The target is a GH16 domain-containing protein from Bacillales. Its binding site combines strands, neighboring loops and a short helical segment.

Target sequence: MTKKTLQWSGYEWIVKSGARKTGPGPNYFAAENAWVDRDGRLHLRITKHKNTWRCAEVTLSETLGYGTYRFWLEGRPDSMDLNGVLGLFTYDGSSPEYHHREIDIEFARWGNPGGHNAQYVVQPYSIPGHLHSFPMKLNGNCSTHTFKWTPRSIRFMSLHGHYTDLPSPLEWFKIQDWEFTGDIPDSREEKVGINLWLMDGKAPADGMEIVVDRFEFEPLT

Starting minibinder, 91 residues: SKKIYFQRTKEFKLGDTTVTITVKTEDPKLLPIIDELLDEFDEDLKELGDVDKAISNFMDEVKDKLKIEDIYVGNKNGIINLEVIVKPKEN

Modelled complex:
Amino acid sequence: MTKKTLQWSGYEWIVKSGARKTGPGPNYFAAENAWVDRDGRLHLRITKHKNTWRCAEVTLSETLGYGTYRFWLEGRPDSMDLNGVLGLFTYDGSSPEYHHREIDIEFARWGNPGGHNAQYVVQPYSIPGHLHSFPMKLNGNCSTHTFKWTPRSIRFMSLHGHYTDLPSPLEWFKIQDWEFTGDIPDSREEKVGINLWLMDGKAPADGMEIVVDRFEFEPLT
Amino acid sequence: SKKIYFQRTKEFKLGDTTVTITVKTEDPKLLPIIDELLDEFDEDLKELGDVDKAISNFMDEVKDKLKIEDIYVGNKNGIINLEVIVKPKEN
């Protein structure tokens, strides 16, 4: 009936919920598992409710286009449950072109305790050169993750700490830097999404929570 | 929910850039080593004239001599605040 929304980082976000499993996963999603605290930080959590696990997803209500997308994380996405997935992405639900114009920063071990726990993707991941996976170990509780999307390239970067203005770059604090120059999606109706979900809907050992302090967008100029 | 830390905080300047470094620990025996590291940073900053390189050298020395628990860093308009939480190296 009426969609739940929240105001965060200067934007309106649509909160996913439903009585049936949906993708990703598939999983159940609960509106109460995404909220903004008194300090203006977005919380996403996975909780158990009546013997089922419920996930969280929010979607920005408008299209932003080419530019720099910056996500400010608080917490340890580098050490989540084996089945846990944190996604920072774009998705065009109106068209299958460029695999829904999906650009991903994901933190997940995909059920593999010995594998990498972070990846950058320009979908589809199955085409060679579209996936960049790496091991991530945070040196603290704060990290910043970006992608800069242009007609000619998408450049991803992950940094230790939170930044509003950085003498660029402080090399010691760089976690990962990757540039994709393959088949670049154009901007149409894609929206920013943030989700915390379970691979194959598999039960985690315990509930989990990730905090996104802030989201910023800088248009391409 | 707060831990109690022993700490050292020093402010350093190069041109229009200010670096404030805070090093925290639960082990007060580390304070002399922390003092040495901060003095070395000051000397490096002046000798190199390069904030980013001095910070990189500092972090390498901290990592070599101590175990890093947490790092918090921010930069706003040439004001860099670096906070490092350390403990003794593991055997």

The site spans target residues Asn139 to Cys142 and most of the stretch from His160 to Phe173. The binder meets it mainly through helix 2 and strand 3, and every residue numbered 91 or lower in what follows is the binder's. All structures are predictions, and effects on binding are computed from them, not measured. Each candidate is made from, and compared with, the best design so far, called the template.

Q: Ile55, in binder helix 2, rests against target Phe173. What does I55W do?

A: Predicted affinity is much lower, and the template is unchanged. The complex can no longer be modelled with confidence, so there are no reliable new contacts to examine. Tryptophan is hydrophobic like isoleucine, but its double ring may be too large for the space beside Phe173.

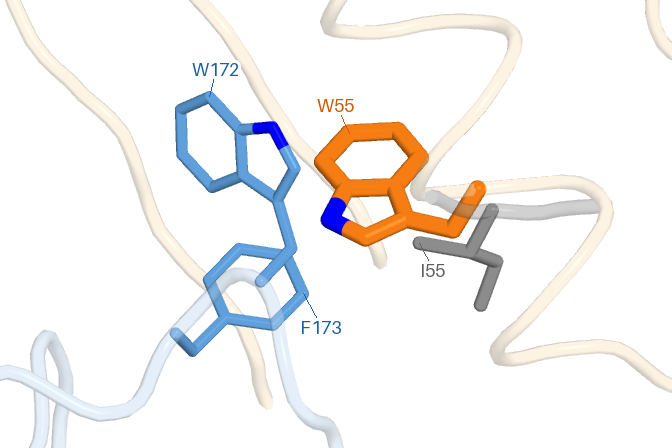
I55W beside target Trp172 and Phe173, overlaid on the template's pose, with the old side chain in gray, the new one in orange and target residues in blue. In every panel, a dashed line is a polar contact in that particular model; the text follows the consensus of the predictions, so the two can differ.

Q: Binder loop residues Leu66 and Gly78 make no steady contact with the target. What happens with L66F and G78K together?

A: The pair is predicted to be beneficial, and this candidate becomes the template. Neither new residue engages the target steadily, so the contacts do not explain the gain, and it cannot be assigned to either change alone.

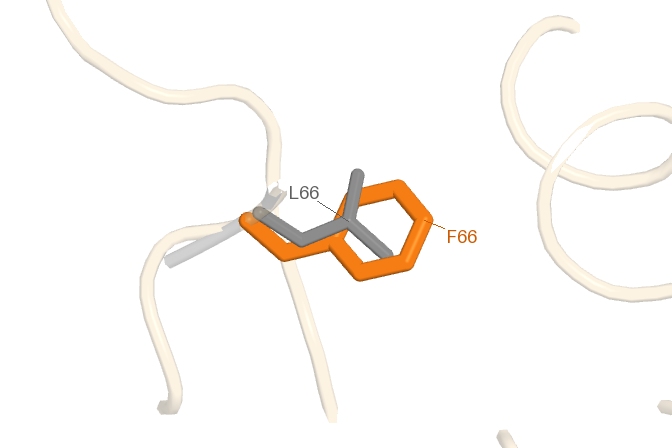
L66F, with the old binder overlaid on the new pose and no target residue near enough to draw.

Q: Val73, in binder strand 3, forms backbone hydrogen bonds with target His162 and Thr164 and lies against Tyr163 and Phe173. How does V73R fare?

A: Predicted affinity decreases sharply, so valine stays. No dependable binding arrangement emerges. Arginine probably puts a long, charged side chain where the target's aromatic rings would shield it from water, which is costly without an opposite charge nearby.

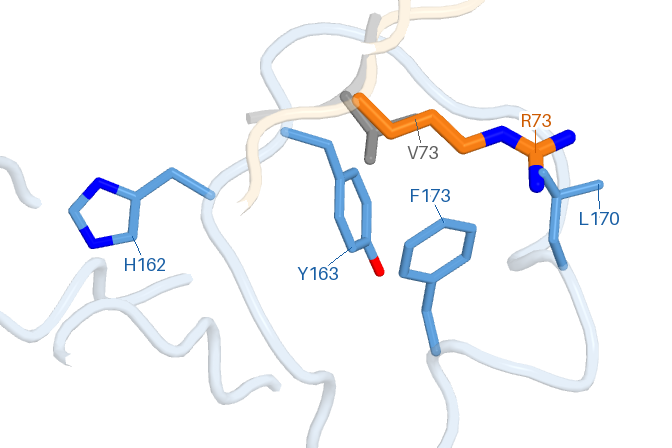
V73R overlaid on the template's pose, with target His162, Tyr163, Leu170 and Phe173.

Q: Met59, in helix 2, contacts target Trp172 and Phe173, while Val73 meets Tyr163 and Phe173. What is expected when M59V accompanies V73R?

A: The combination is expected to reduce affinity greatly and is dropped. The binder's placement is again uncertain. Since V73R does this by itself, the candidate says little about shortening Met59 to valine.

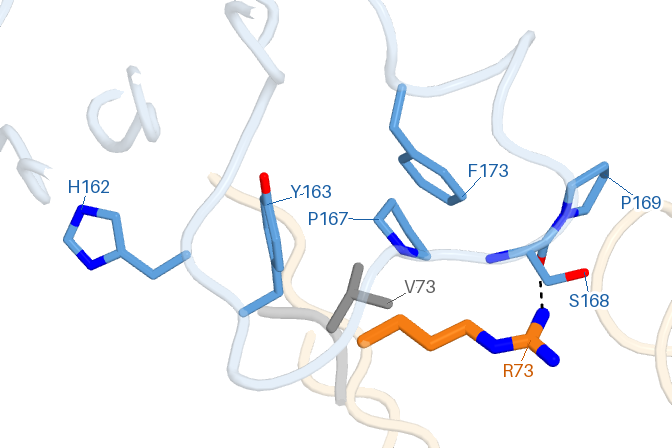
V73R among target His162, Tyr163, Pro167, Ser168, Pro169 and Phe173.

Q: Ile68, in strand 3, sits against target Asn139. What is the effect of I68H?

A: It is predicted to be strongly deleterious, and Ile68 is kept. The candidate has no reliably modelled position on the target. A flat, polar ring in place of a branched hydrocarbon may disturb this end of the strand, either at the interface or within the binder's own fold.

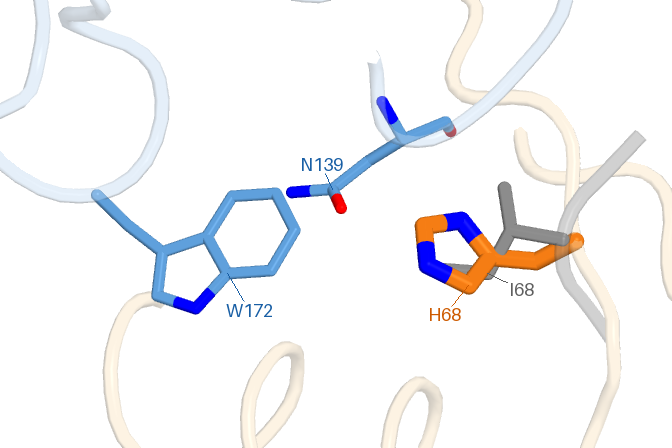
I68H overlaid on the template's pose, near target Asn139 and Trp172.

Q: Ile71, in strand 3, touches target Gly161, Trp172 and Phe173, and its backbone pairs with that of His162. What follows from I71W?

A: Predicted affinity is lower, so the template stands. Tryptophan keeps those partners, reaches target Asn139 and His160, and hydrogen bonds to the His160 backbone. Some contacts also form elsewhere, but binder Lys63 and Ile68 lose Asn139, and Glu69 loses its backbone pairing with target Asn141. The larger ring seems to pry one end of the interface loose, outweighing what it adds.

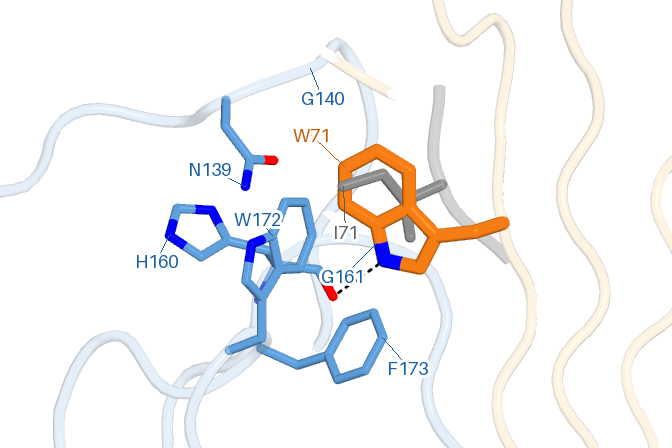
I71W with target Asn139, His160, Gly161, Trp172 and Phe173.

Q: The side chain of Val73 lies against target Tyr163 and Phe173. How does V73F compare?

A: Predicted affinity increases, and Phe73 enters the template. The backbone bonds to target His162 and Thr164 persist, and the ring reaches Leu170 as well as Tyr163 and Phe173. Unlike arginine, phenylalanine offers an uncharged, hydrophobic surface, which plausibly suits this patch.

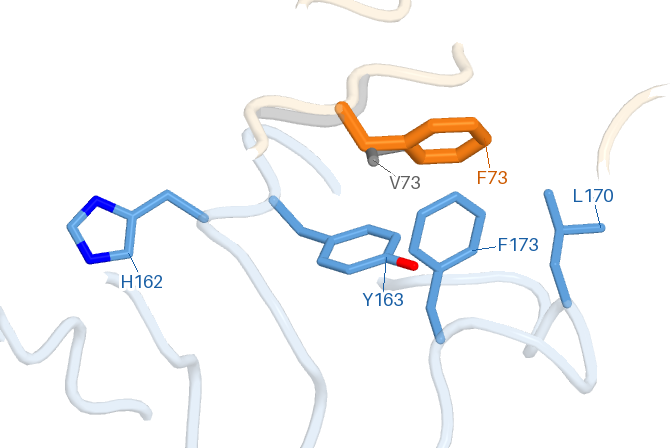
V73F with target His162, Tyr163, Leu170 and Phe173.

Q: Ser56, in helix 2, lies against target Trp172. What does S56K bring?

A: The change is expected to reduce affinity and is not adopted. Lysine only grazes target Pro169 and Trp172. Binder Asp52 and Ile55 trade target Leu170 for Pro169, Asp52 gains a hydrogen bond to Ser168, and Ile71 loses Gly161. This suggests that the longer side chain shifts the helix from its seat.

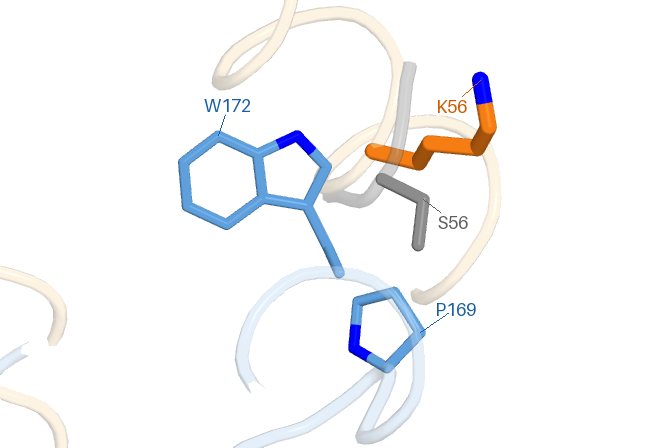
S56K beside target Pro169 and Trp172.

Q: Asp70, in strand 3, contacts target Cys142. What results from D70A?

A: Predicted affinity is much higher, making this the new template. Alanine has only faint contact with target Gly140 and Cys142, and binder Leu82 loses its contact with Phe173, so added packing is not an evident cause. One possibility is that the binder no longer has to strip water from a carboxylate that had no charged partner.

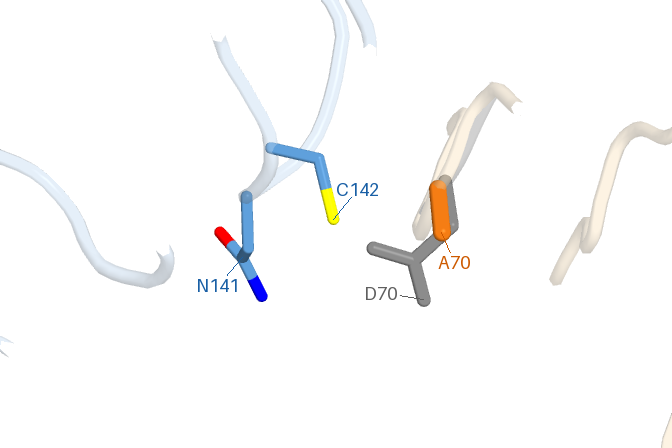
D70A next to target Asn141 and Cys142.

Q: Ile71 still meets target Gly161, Trp172 and Phe173 and pairs with the His162 backbone. What about I71N?

A: Predicted affinity decreases greatly, and isoleucine remains. Asparagine merely brushes its target neighbors, without the Trp172 contact or the backbone bond to His162. Helix 2 is affected too, with Ile55 leaving Leu170 and Phe173 for Pro169. A small polar amide is probably a poor substitute for hydrocarbon beside the target's aromatic rings.

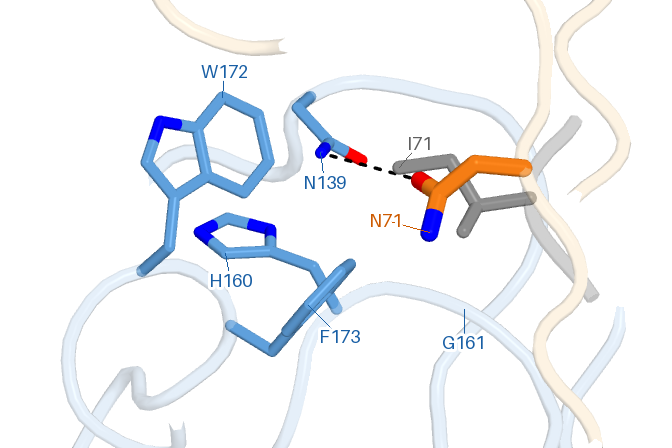
I71N with target Asn139, His160, Gly161, Trp172 and Phe173.

Q: Tyr72, in strand 3, lies across target Cys142 and His162. How does Y72Q turn out?

A: It is predicted to be highly deleterious and is discarded. Glutamine loses Cys142 and hardly reaches His162, although the backbone of binder Asn75 gains a hydrogen bond to target Asp165. The broad tyrosine ring likely covers this surface in a way that a narrow, flexible chain cannot.

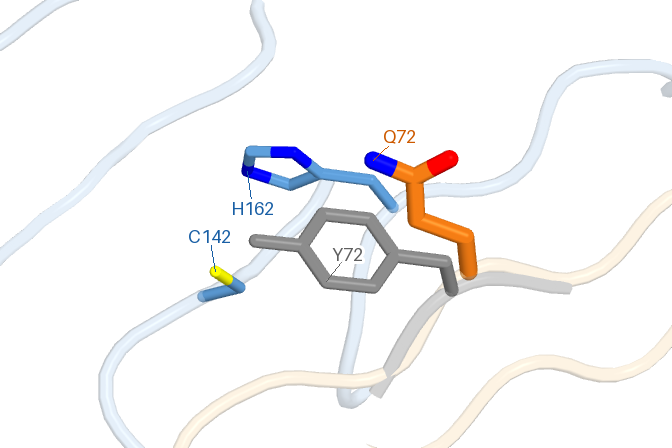
Y72Q beside target Cys142 and His162.

Q: With Tyr72 still on target Cys142 and His162, what does Y72E do?

A: Predicted affinity is again far lower, so tyrosine is retained. Glutamate maintains contact with His162 but not Cys142. Because the neutral and charged replacements fare alike, loss of the ring is a likelier cause than the charge.

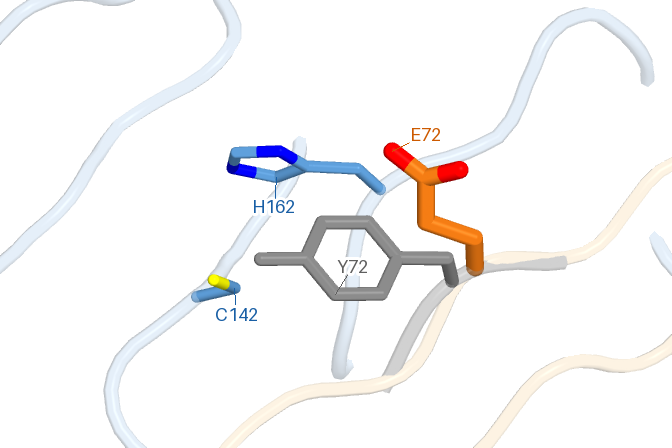
Y72E beside target Cys142 and His162.

Q: Phe73 touches target Tyr163, Leu170 and Phe173, with backbone bonds to His162 and Thr164. What happens when F73V restores the original residue?

A: The reversal is expected to enhance affinity, and it is carried forward. Valine gives up Leu170 but keeps the other partners and adds a hydrogen bond from its backbone to Thr164. Binder Asp52 now bonds to the target Glu171 backbone, Asn75 meets Tyr163, and Ile80 takes over from Ile55 on Leu170.

The opposite change was favored earlier, and the only difference in sequence background is D70A. The preferred size at position 73 may therefore depend on how the rest of the strand settles, and neither residue can be called better in general.

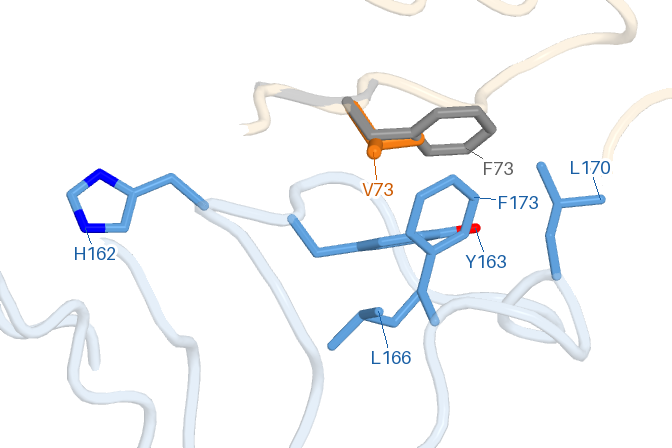
F73V with target His162, Tyr163, Leu166, Leu170 and Phe173.

Q: Lys67, in strand 3, has no steady partner on the target. What is the effect of the charge reversal K67E?

A: It is predicted to be neutral, and the template keeps lysine. Glutamate makes no lasting contact either, which is probably why the sign of the charge matters little here.

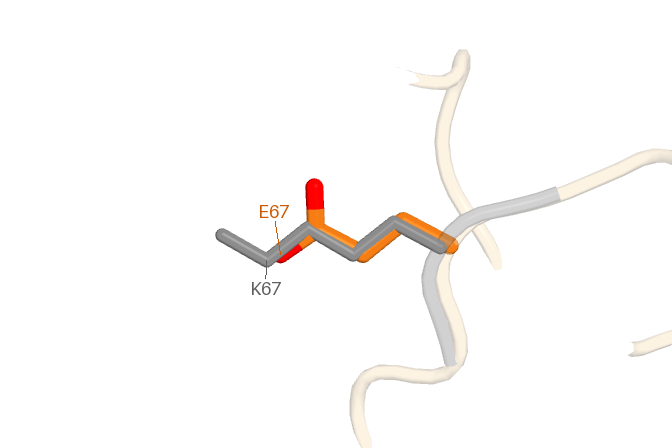
K67E, with no target residue close enough to draw.

Q: Asn75, in strand 3, touches target Tyr163, and Leu82, in strand 4, touches Phe173 in the current template. How do N75R and L82F fare together?

A: Predicted affinity decreases, and neither change is kept. Arg75 leaves Tyr163 to contact target Leu170 and hydrogen bond to the Ser168 backbone, while Ile55 regains Leu170. Phe82 has no steady contact with the target. The lost contacts with aromatic residues may outweigh the new ones, but the effects of the two changes cannot be separated.

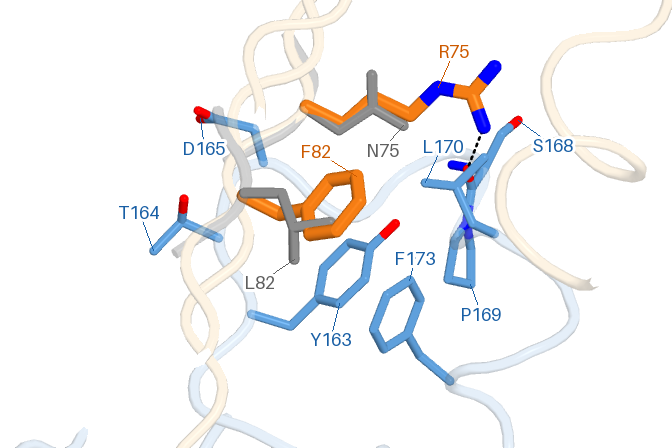
N75R and L82F with target residues including Tyr163, Ser168, Leu170 and Phe173.

Q: Gly74, in strand 3, makes only light contact with target Thr164. What does G74S do?

A: Predicted affinity is about the same, so glycine stays. Serine skims target Thr164 and Asp165. There appears to be room for a small side chain, but little for its hydroxyl to gain.

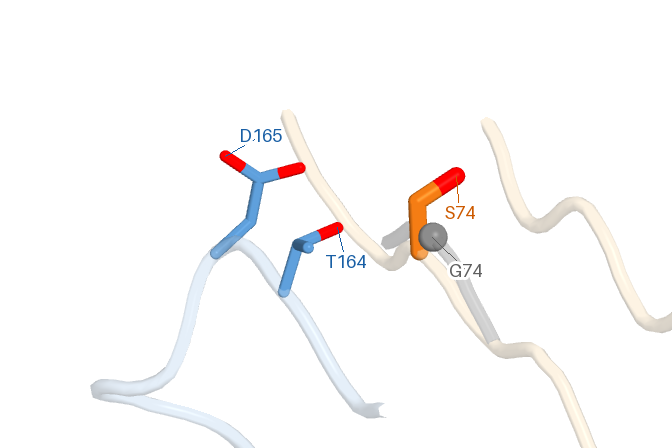
G74S near target Thr164 and Asp165.

Q: Ile71 sits among target Gly161, Trp172 and Phe173, with its backbone bonded to His162. What is the outcome of I71K?

A: The change is expected to reduce affinity severely, and the template is left as it is. No trustworthy complex is predicted. Burying lysine's charge beside the aromatic rings is probably unfavorable. Together with the tryptophan and asparagine candidates, this suggests that position 71 needs both hydrophobicity and moderate size.

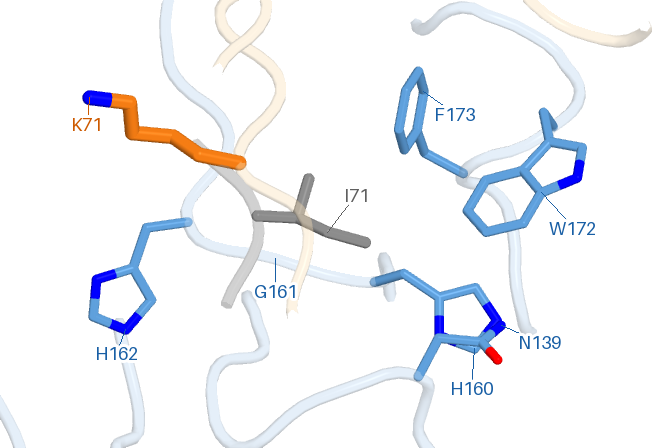
I71K overlaid on the template's pose, with target Asn139, His160, Gly161, His162, Trp172 and Phe173.

The best design overall is the template produced by F73V. It differs from the start by L66F, D70A and G78K, its predicted affinity is much higher than the starting design's, and its interface is modelled with confidence.

Final sequence: SKKIYFQRTKEFKLGDTTVTITVKTEDPKLLPIIDELLDEFDEDLKELGDVDKAISNFMDEVKDKFKIEAIYVGNKNKIINLEVIVKPKEN

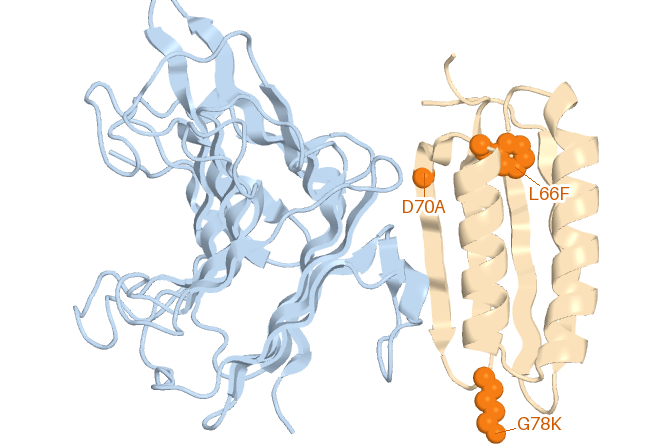
The whole final complex, with the target in pale blue, the binder in pale orange and side chains that differ from the start as orange spheres.

The predictions favor a binder that pairs a strand with the target's backbone and covers the hydrophobic patch around target Trp172 and Phe173. Binder residues 68, 69, 71 and 73 supply the pairing, to target Gly140, Asn141, His162 and Thr164. Ile55, Met59, Ile71, Val73 and Leu82 surround Phe173, while Asp60 hydrogen bonds to Trp172 and Asp52 to the Glu171 backbone.

Along the binder strand, the favored side chains are isoleucine at 68 and 71, alanine over aspartate at 70, the tyrosine ring at 72, and a hydrophobic residue at 73, where valine is preferred once Ala70 is present. In the helix, the predictions favor a medium-sized hydrophobic residue at 55 and a small residue at 56. Positions 67 and 74 tolerate the changes tried, and Phe66 and Lys78 are supported only as a pair. To preserve predicted affinity, avoid tryptophan at 55 or 71, lysine at 56, histidine at 68, polar or charged residues at 71, loss of the ring at 72, and arginine at 73.